Researcher: A tyrosine juts from a helix beside an exposed strand on our target, the chloroplast protein BOLA1 from Arabidopsis thaliana.

The target sequence is AMSSVEKTGSDSGAIENRASRMREKLQKELEPVELVIEDVSYQHAGHAGMKGRTDDETHFNVKIVSKGFEGMNLVKRHRLVYHLLREELDTGLHALSIVSKTPSESPSKD

The starting minibinder, 75 residues long, is SVYEKIQELLKAFKKIKEEYGLNNLKDLEGERRGDKIILFFRIGDRFYPLVFYIDMPLEKAAEQIRDYLSYIKNQ

The predicted pose of the binder on its target:
């Protein structure tokens, strides 16, 4: 196991799957004006190097600002986002924080 | 039954949530989706879905709940 295995094309090995799939799905379906996807798995799994056999893309913080949420209460918003991401939730995503706002609810003017 | 499993999961969640001091985490309902159970809960406008398999042992589910609540607490 000394080969730099997970590596040829390795940028894909640890991070390519879930974060990229989530970004693509959310971008396509909600066309957000702001989309933040933060992988925080290492904060809970300890150092991945100790147990590198597991896929560690298991904990994410997601913030979505989209006009697609206009007219929706919070329950509708989270159900829509959860529906869009259910394949990830079915395949190993352990924890997900979702913030879903319209542009008027999240003024990004600083 | 699935309903009994959901109730056990919600009970475990509430107990562990108190251990973590997350009393502002609102419990929503669990629901079944095929062979999975989804728990929904919320703080303010931040949502936290958590998924279990129906046949998951409660002890393993409790471990997953603790991991999840640690994640929430470290936010």

How do they meet?

Modeller: The binder's third strand pairs with the target's strand at Ile98. Its first two strands face the target helix carrying that tyrosine, Tyr82, and its second helix lies by target His44 and Ala95. All structures and binding outcomes here are computed, with no measurements behind them.

Researcher: The first trial is Arg33→Glu, on the binder's first strand. The arginine rests against target Tyr82, near Arg86.

Modeller: Predicted binding is stronger, and the swap is kept. Glu33 forms a salt bridge with target Arg86. Relieving the repulsion between neighbouring positive charges probably helps.

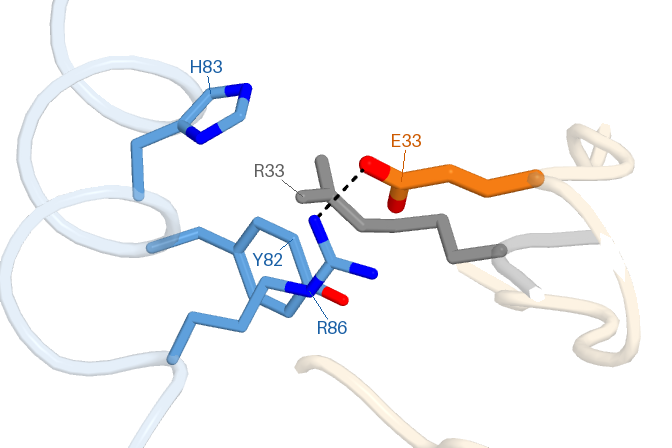
Arg33→Glu with target Tyr82, His83 and Arg86; the old side chain is gray, the new one orange and target residues blue. Each close-up shows one of several predicted models, with close polar atoms joined by dashes; a bond that most other predictions lack is treated as absent in the text.

Researcher: What about Gln64→Glu, on the second helix? The glutamine grazes target His94.

Modeller: Predicted affinity is about level with the best design so far, so Gln64 stays. Glutamate also just brushes that histidine, finding no salt bridge.

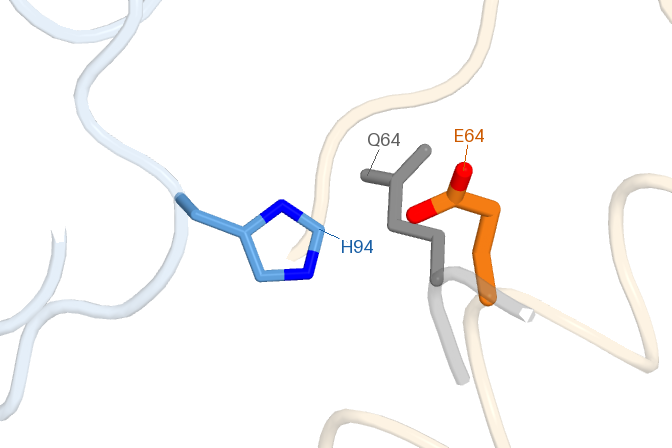
Gln64→Glu with target His94.

Researcher: Next is Lys36→Asp + Arg46→Phe + Tyr53→His + Asn74→Ser. Lys36 forms a salt bridge with target Asp90, while Arg46 hydrogen-bonds to target Ser97 and lies against Val99. The others lack steady contacts.

Modeller: The predicted loss is large, and the set is dropped. The binder cannot be placed reliably, so its new contacts are unknown. An acid facing target Asp90 or the missing arginine could contribute, but no swap is isolated.

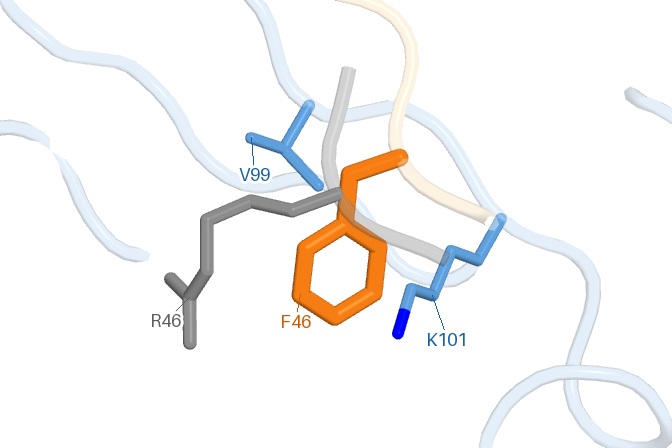
Arg46→Phe with target Val99 and Lys101, the old binder laid onto the new pose.

Researcher: And Tyr48→Met + Tyr53→Arg + Tyr68→Leu + Asn74→Tyr? Tyr48 touches target Ser97. Tyr68, on the second helix, meets target Ala95 and hydrogen-bonds to the Leu96 backbone. The others have no regular partner.

Modeller: The modelled interaction gets weaker, so none is kept. Met48 and Leu68 retain their packing, Arg53 finds no partner, and Tyr74 skims target His47. Leucine lacks the hydroxyl for tyrosine's hydrogen bond, one possible cause among several.

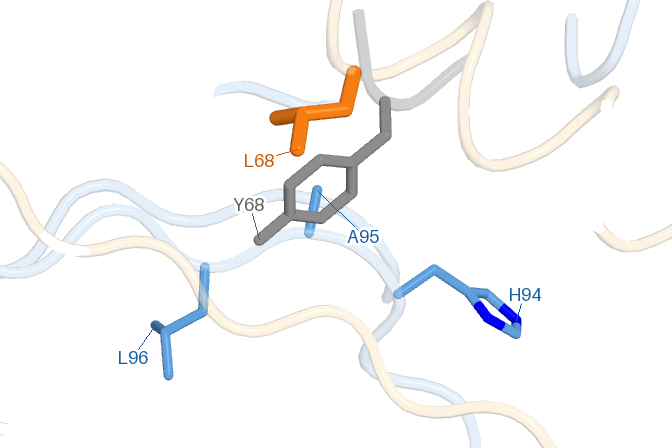
Tyr68→Leu with target His94, Ala95 and Leu96.

Researcher: Pro49→Leu falls in the third strand, where proline nestles against target Tyr82, Leu96 and Ile98.

Modeller: That brings a large predicted gain and is carried forward. Leu49 still touches target Tyr82 and Leu96, and adds a backbone hydrogen bond to Leu96. Proline has no amide hydrogen to donate, so replacing it probably extends the strand pairing. The binder also shifts: its Leu50 reaches target His94 and Ala95, while its Tyr68 gives up the bond to target Leu96.

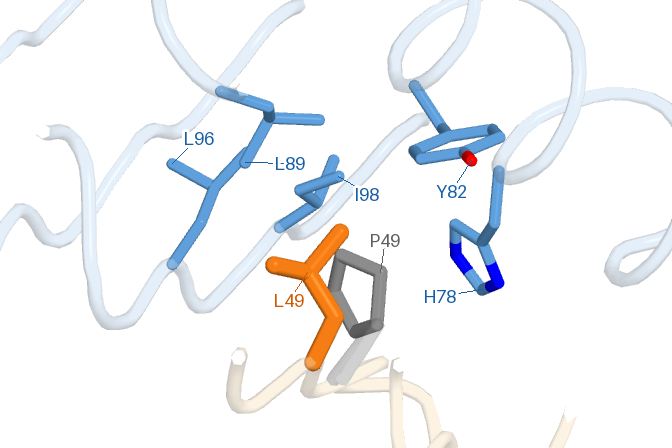
Pro49→Leu with target His78, Tyr82, Leu89, Leu96 and Ile98.

Researcher: Binder Gln64 now lies against target His94 and hydrogen-bonds to it. What does Gln64→Asn do?

Modeller: Predicted binding hardly changes, and the swap is left out. The shorter amide keeps the contact without the hydrogen bond, suggesting that bond adds little.

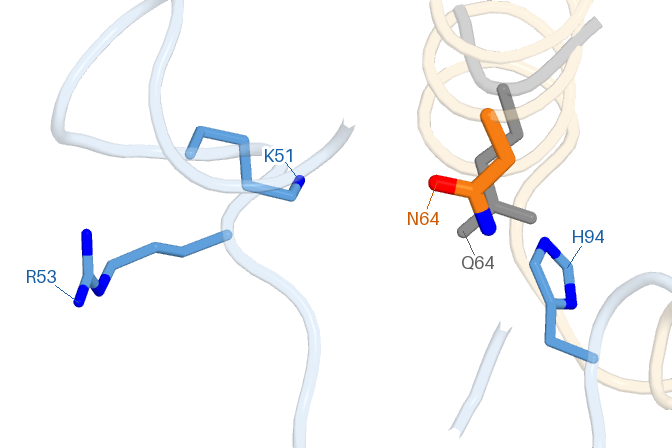
Gln64→Asn with target Lys51, Arg53 and His94.

Researcher: Then Tyr71→Phe, on the same helix? The ring meets target Val40, Gln43 and His44, and the hydroxyl bonds to Asn61.

Modeller: The modelled interaction holds steady, so tyrosine stays. Phe71 still covers target Val40 and Gln43, and the hydroxyl seems dispensable.

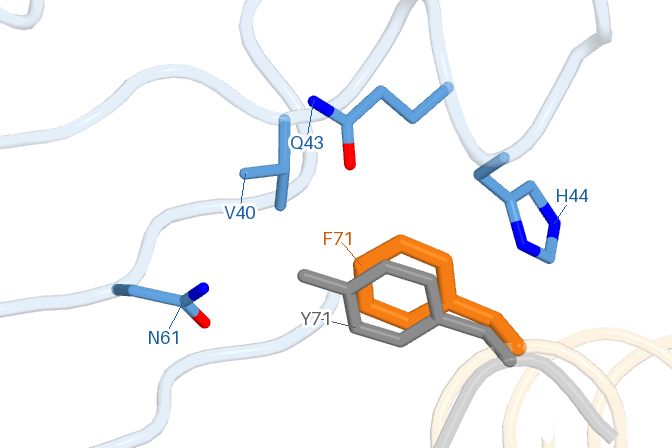
Tyr71→Phe with target Val40, Gln43, His44 and Asn61.

Researcher: How about Ile38→Val + Phe40→Tyr + Tyr53→Glu + Gln64→Asn? On the second strand, Ile38 and Phe40 touch target Tyr82, and Phe40 also meets target Arg79. Gln64 bonds to target His94, while Tyr53 has no lasting contact.

Modeller: Predicted affinity is similar, and the set is not adopted. Tyr40 touches target His78 and Tyr82 and hydrogen-bonds to Arg79, while the other new side chains have no steady partner. Gains and losses may cancel.

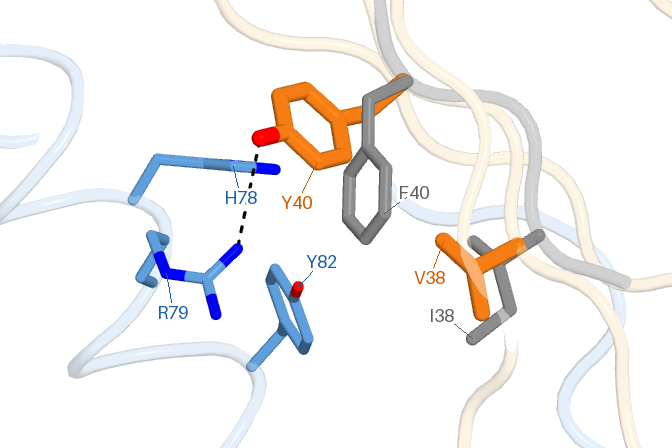
Phe40→Tyr + Ile38→Val with target His78, Arg79 and Tyr82.

Researcher: Leu25→Val changes a loop residue with no steady target contact.

Modeller: There is no clear predicted change, so leucine remains. Valine likewise stays off the interface, which probably explains it.

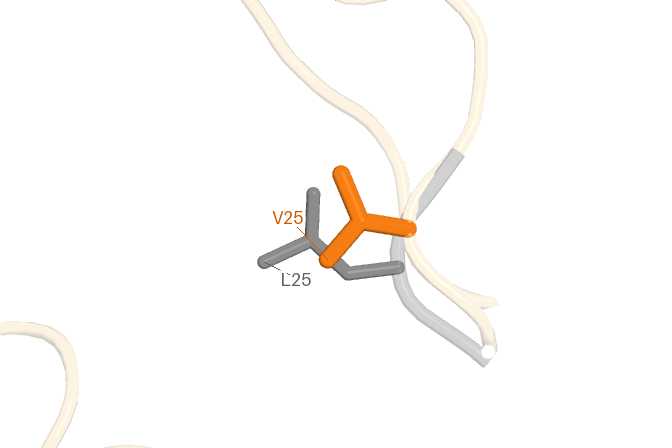
Leu25→Val, with no target residue close enough to draw.

Researcher: And Lys60→Glu, on the second helix, where lysine has no regular target partner?

Modeller: Predicted binding is much the same, and lysine stays. Glutamate finds no partner either, so charge here appears to matter little.

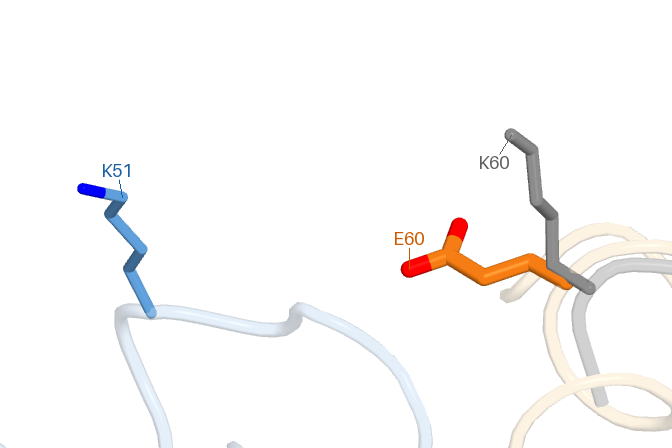
Lys60→Glu with target Lys51.

Researcher: Next comes Lys36→Asn + Phe47→Tyr + Phe52→Ile + Tyr68→Val. Lys36 now grazes target Leu89 and Asp90, and Phe52 grazes target His94. Phe47 touches target His78 and pairs backbones with Ile98. Tyr68 sits against target His59 and Ala95.

Modeller: Predicted affinity is lower, and the set is discarded. Asn36 remains marginal, while Tyr47 keeps those contacts and adds target Leu74. Ile52 loses touch, and Val68 only skims target His44, His59 and Ala95. Thinner packing at binder position 68 may be responsible, though this trial cannot single it out.

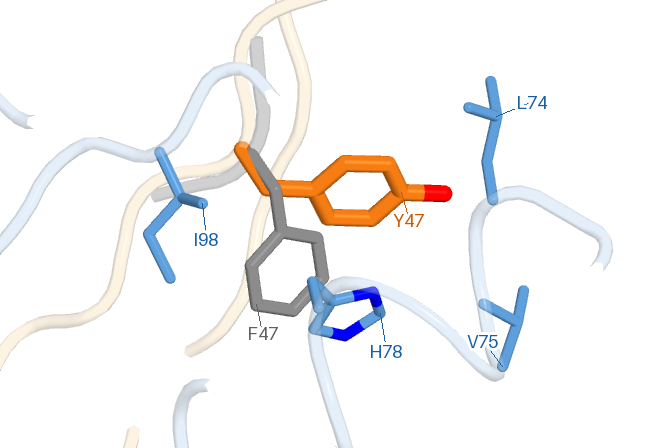
Phe47→Tyr with target Leu74, Val75, His78 and Ile98.

Researcher: What of Asp45→Asn? This loop aspartate forms a salt bridge with target Lys101.

Modeller: The modelled interaction is about as strong, and aspartate is retained. Asn45 merely brushes target His78, Ile98, Val99 and Lys101, so the bridge looks optional.

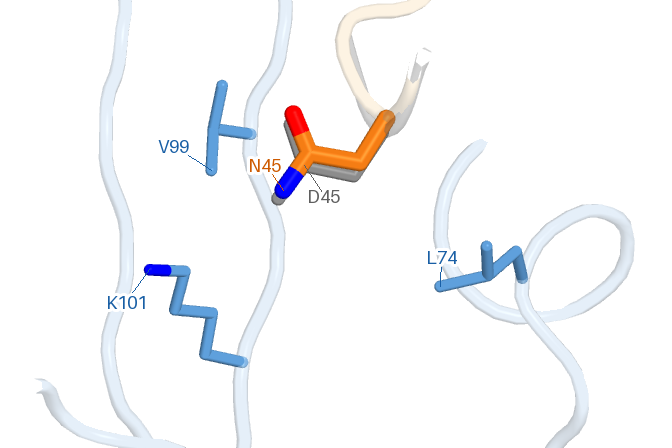
Asp45→Asn with target Leu74, Val99 and Lys101.

Researcher: Gln75→Asn alters the binder's terminal residue, which initially bonds to target Asn61 but now has no steady contact.

Modeller: Predicted affinity barely moves, so glutamine stays. Asparagine is just as unattached, and the tip probably contributes little.

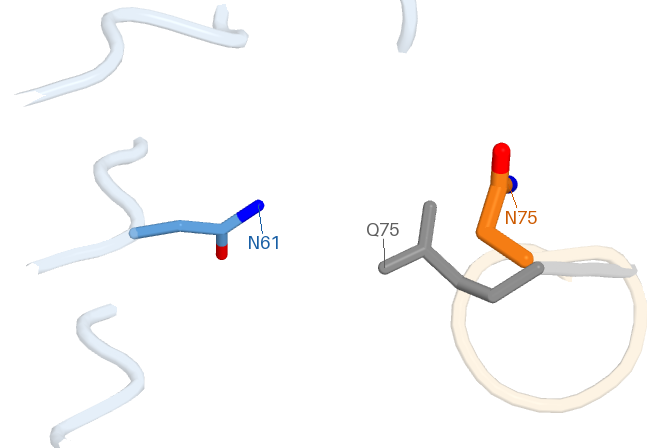
Gln75→Asn with target Asn61.

Researcher: And Lys36→Leu, on the second strand, where lysine lightly touches target Leu89 and Asp90?

Modeller: Neither a gain nor a loss is predicted, and lysine remains. Leucine makes the same glancing contacts, apparently too peripheral to bury much hydrophobic surface.

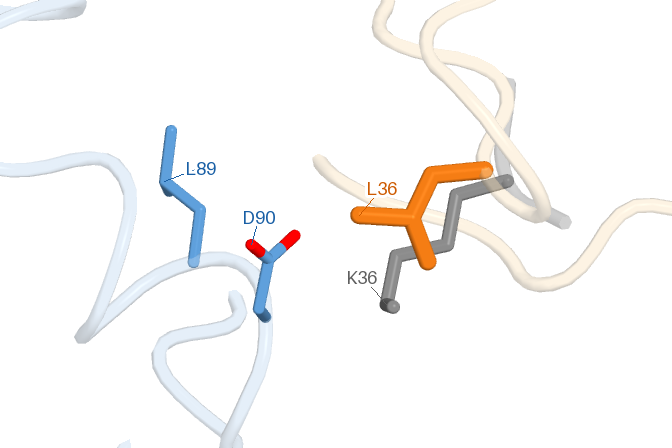
Lys36→Leu with target Leu89 and Asp90.

Researcher: Tyr68→Glu replaces the ring lying against target His59 and Ala95.

Modeller: Predicted binding is weaker, so tyrosine stays. Glu68 hydrogen-bonds to target His44 and His59, but that apparently cannot replace the ring's packing. A preference for an aromatic side chain also fits the trials containing leucine and valine here.

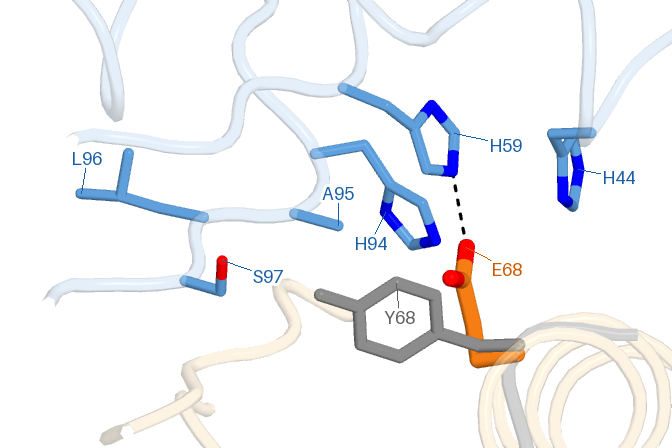
Tyr68→Glu with target His44, His59, His94, Ala95, Leu96 and Ser97.

Researcher: What about Glu33→His + Asp45→Glu + Glu63→Lys + Gln64→Asn? Glu33 hydrogen-bonds to target Tyr82 and bridges to Arg86. Asp45 pairs with target Lys101, Gln64 bonds to target His94, and Glu63 has no steady partner.

Modeller: There is a slight predicted gain, and the set is kept. His33 hydrogen-bonds to target Tyr82 and Asp90, and Glu45 preserves its salt bridge. Lys63 and Asn64 make no lasting contact. With contacts both gained and lost elsewhere, no single swap earns the credit.

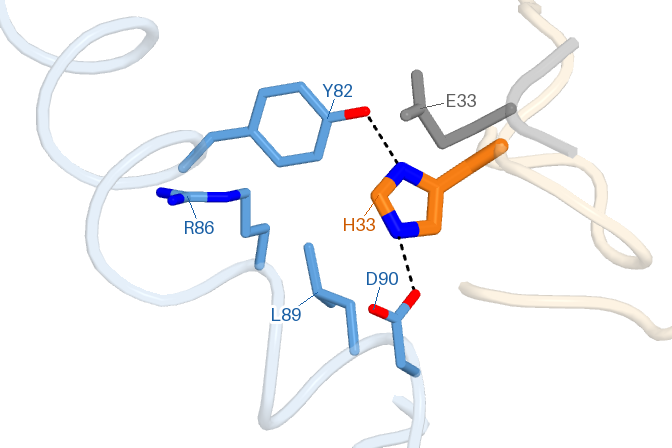
Glu33→His with target Tyr82, Arg86, Leu89 and Asp90.

Researcher: Which design is best overall?

Modeller: That one, with predicted binding far stronger than at the start. It carries Arg33→His + Asp45→Glu + Pro49→Leu + Glu63→Lys + Gln64→Asn.

Its sequence is SVYEKIQELLKAFKKIKEEYGLNNLKDLEGERHGDKIILFFRIGERFYLLVFYIDMPLEKAAKNIRDYLSYIKNQ

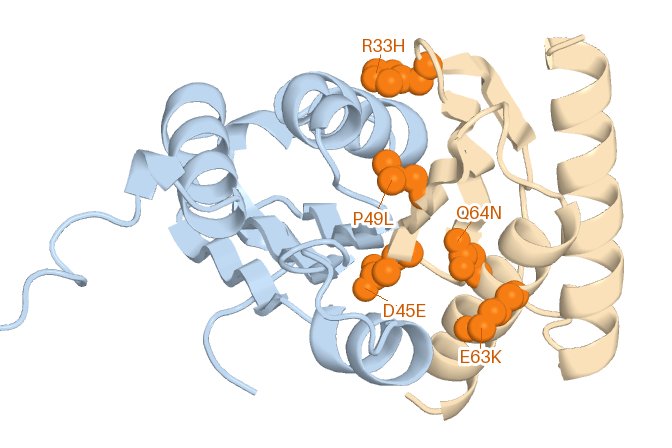
The final complex, with the target pale blue, the binder pale orange and side chains that differ from the start as orange spheres.

Researcher: So what does this target want from a binder?

Modeller: Above all, the predictions favor extended strand pairing, with binder positions 47, 49 and 51 bonding to the backbones of target Ile98, Leu96 and His94. Leucine suits position 49, offering both an amide hydrogen and a hydrophobic side chain, and joins binder Ile38 and Phe40 around target Tyr82.

They also favor glutamate or histidine at binder position 33 and rings on the second helix: tyrosine at 68, and tyrosine or phenylalanine at 71. Binder positions 25, 36, 45, 60, 64 and 75 tolerate the single swaps tried. The predictions argue against proline at 49, arginine at 33 beside target Arg86, and trading the ring at 68 for a charged or, less certainly, a smaller aliphatic side chain.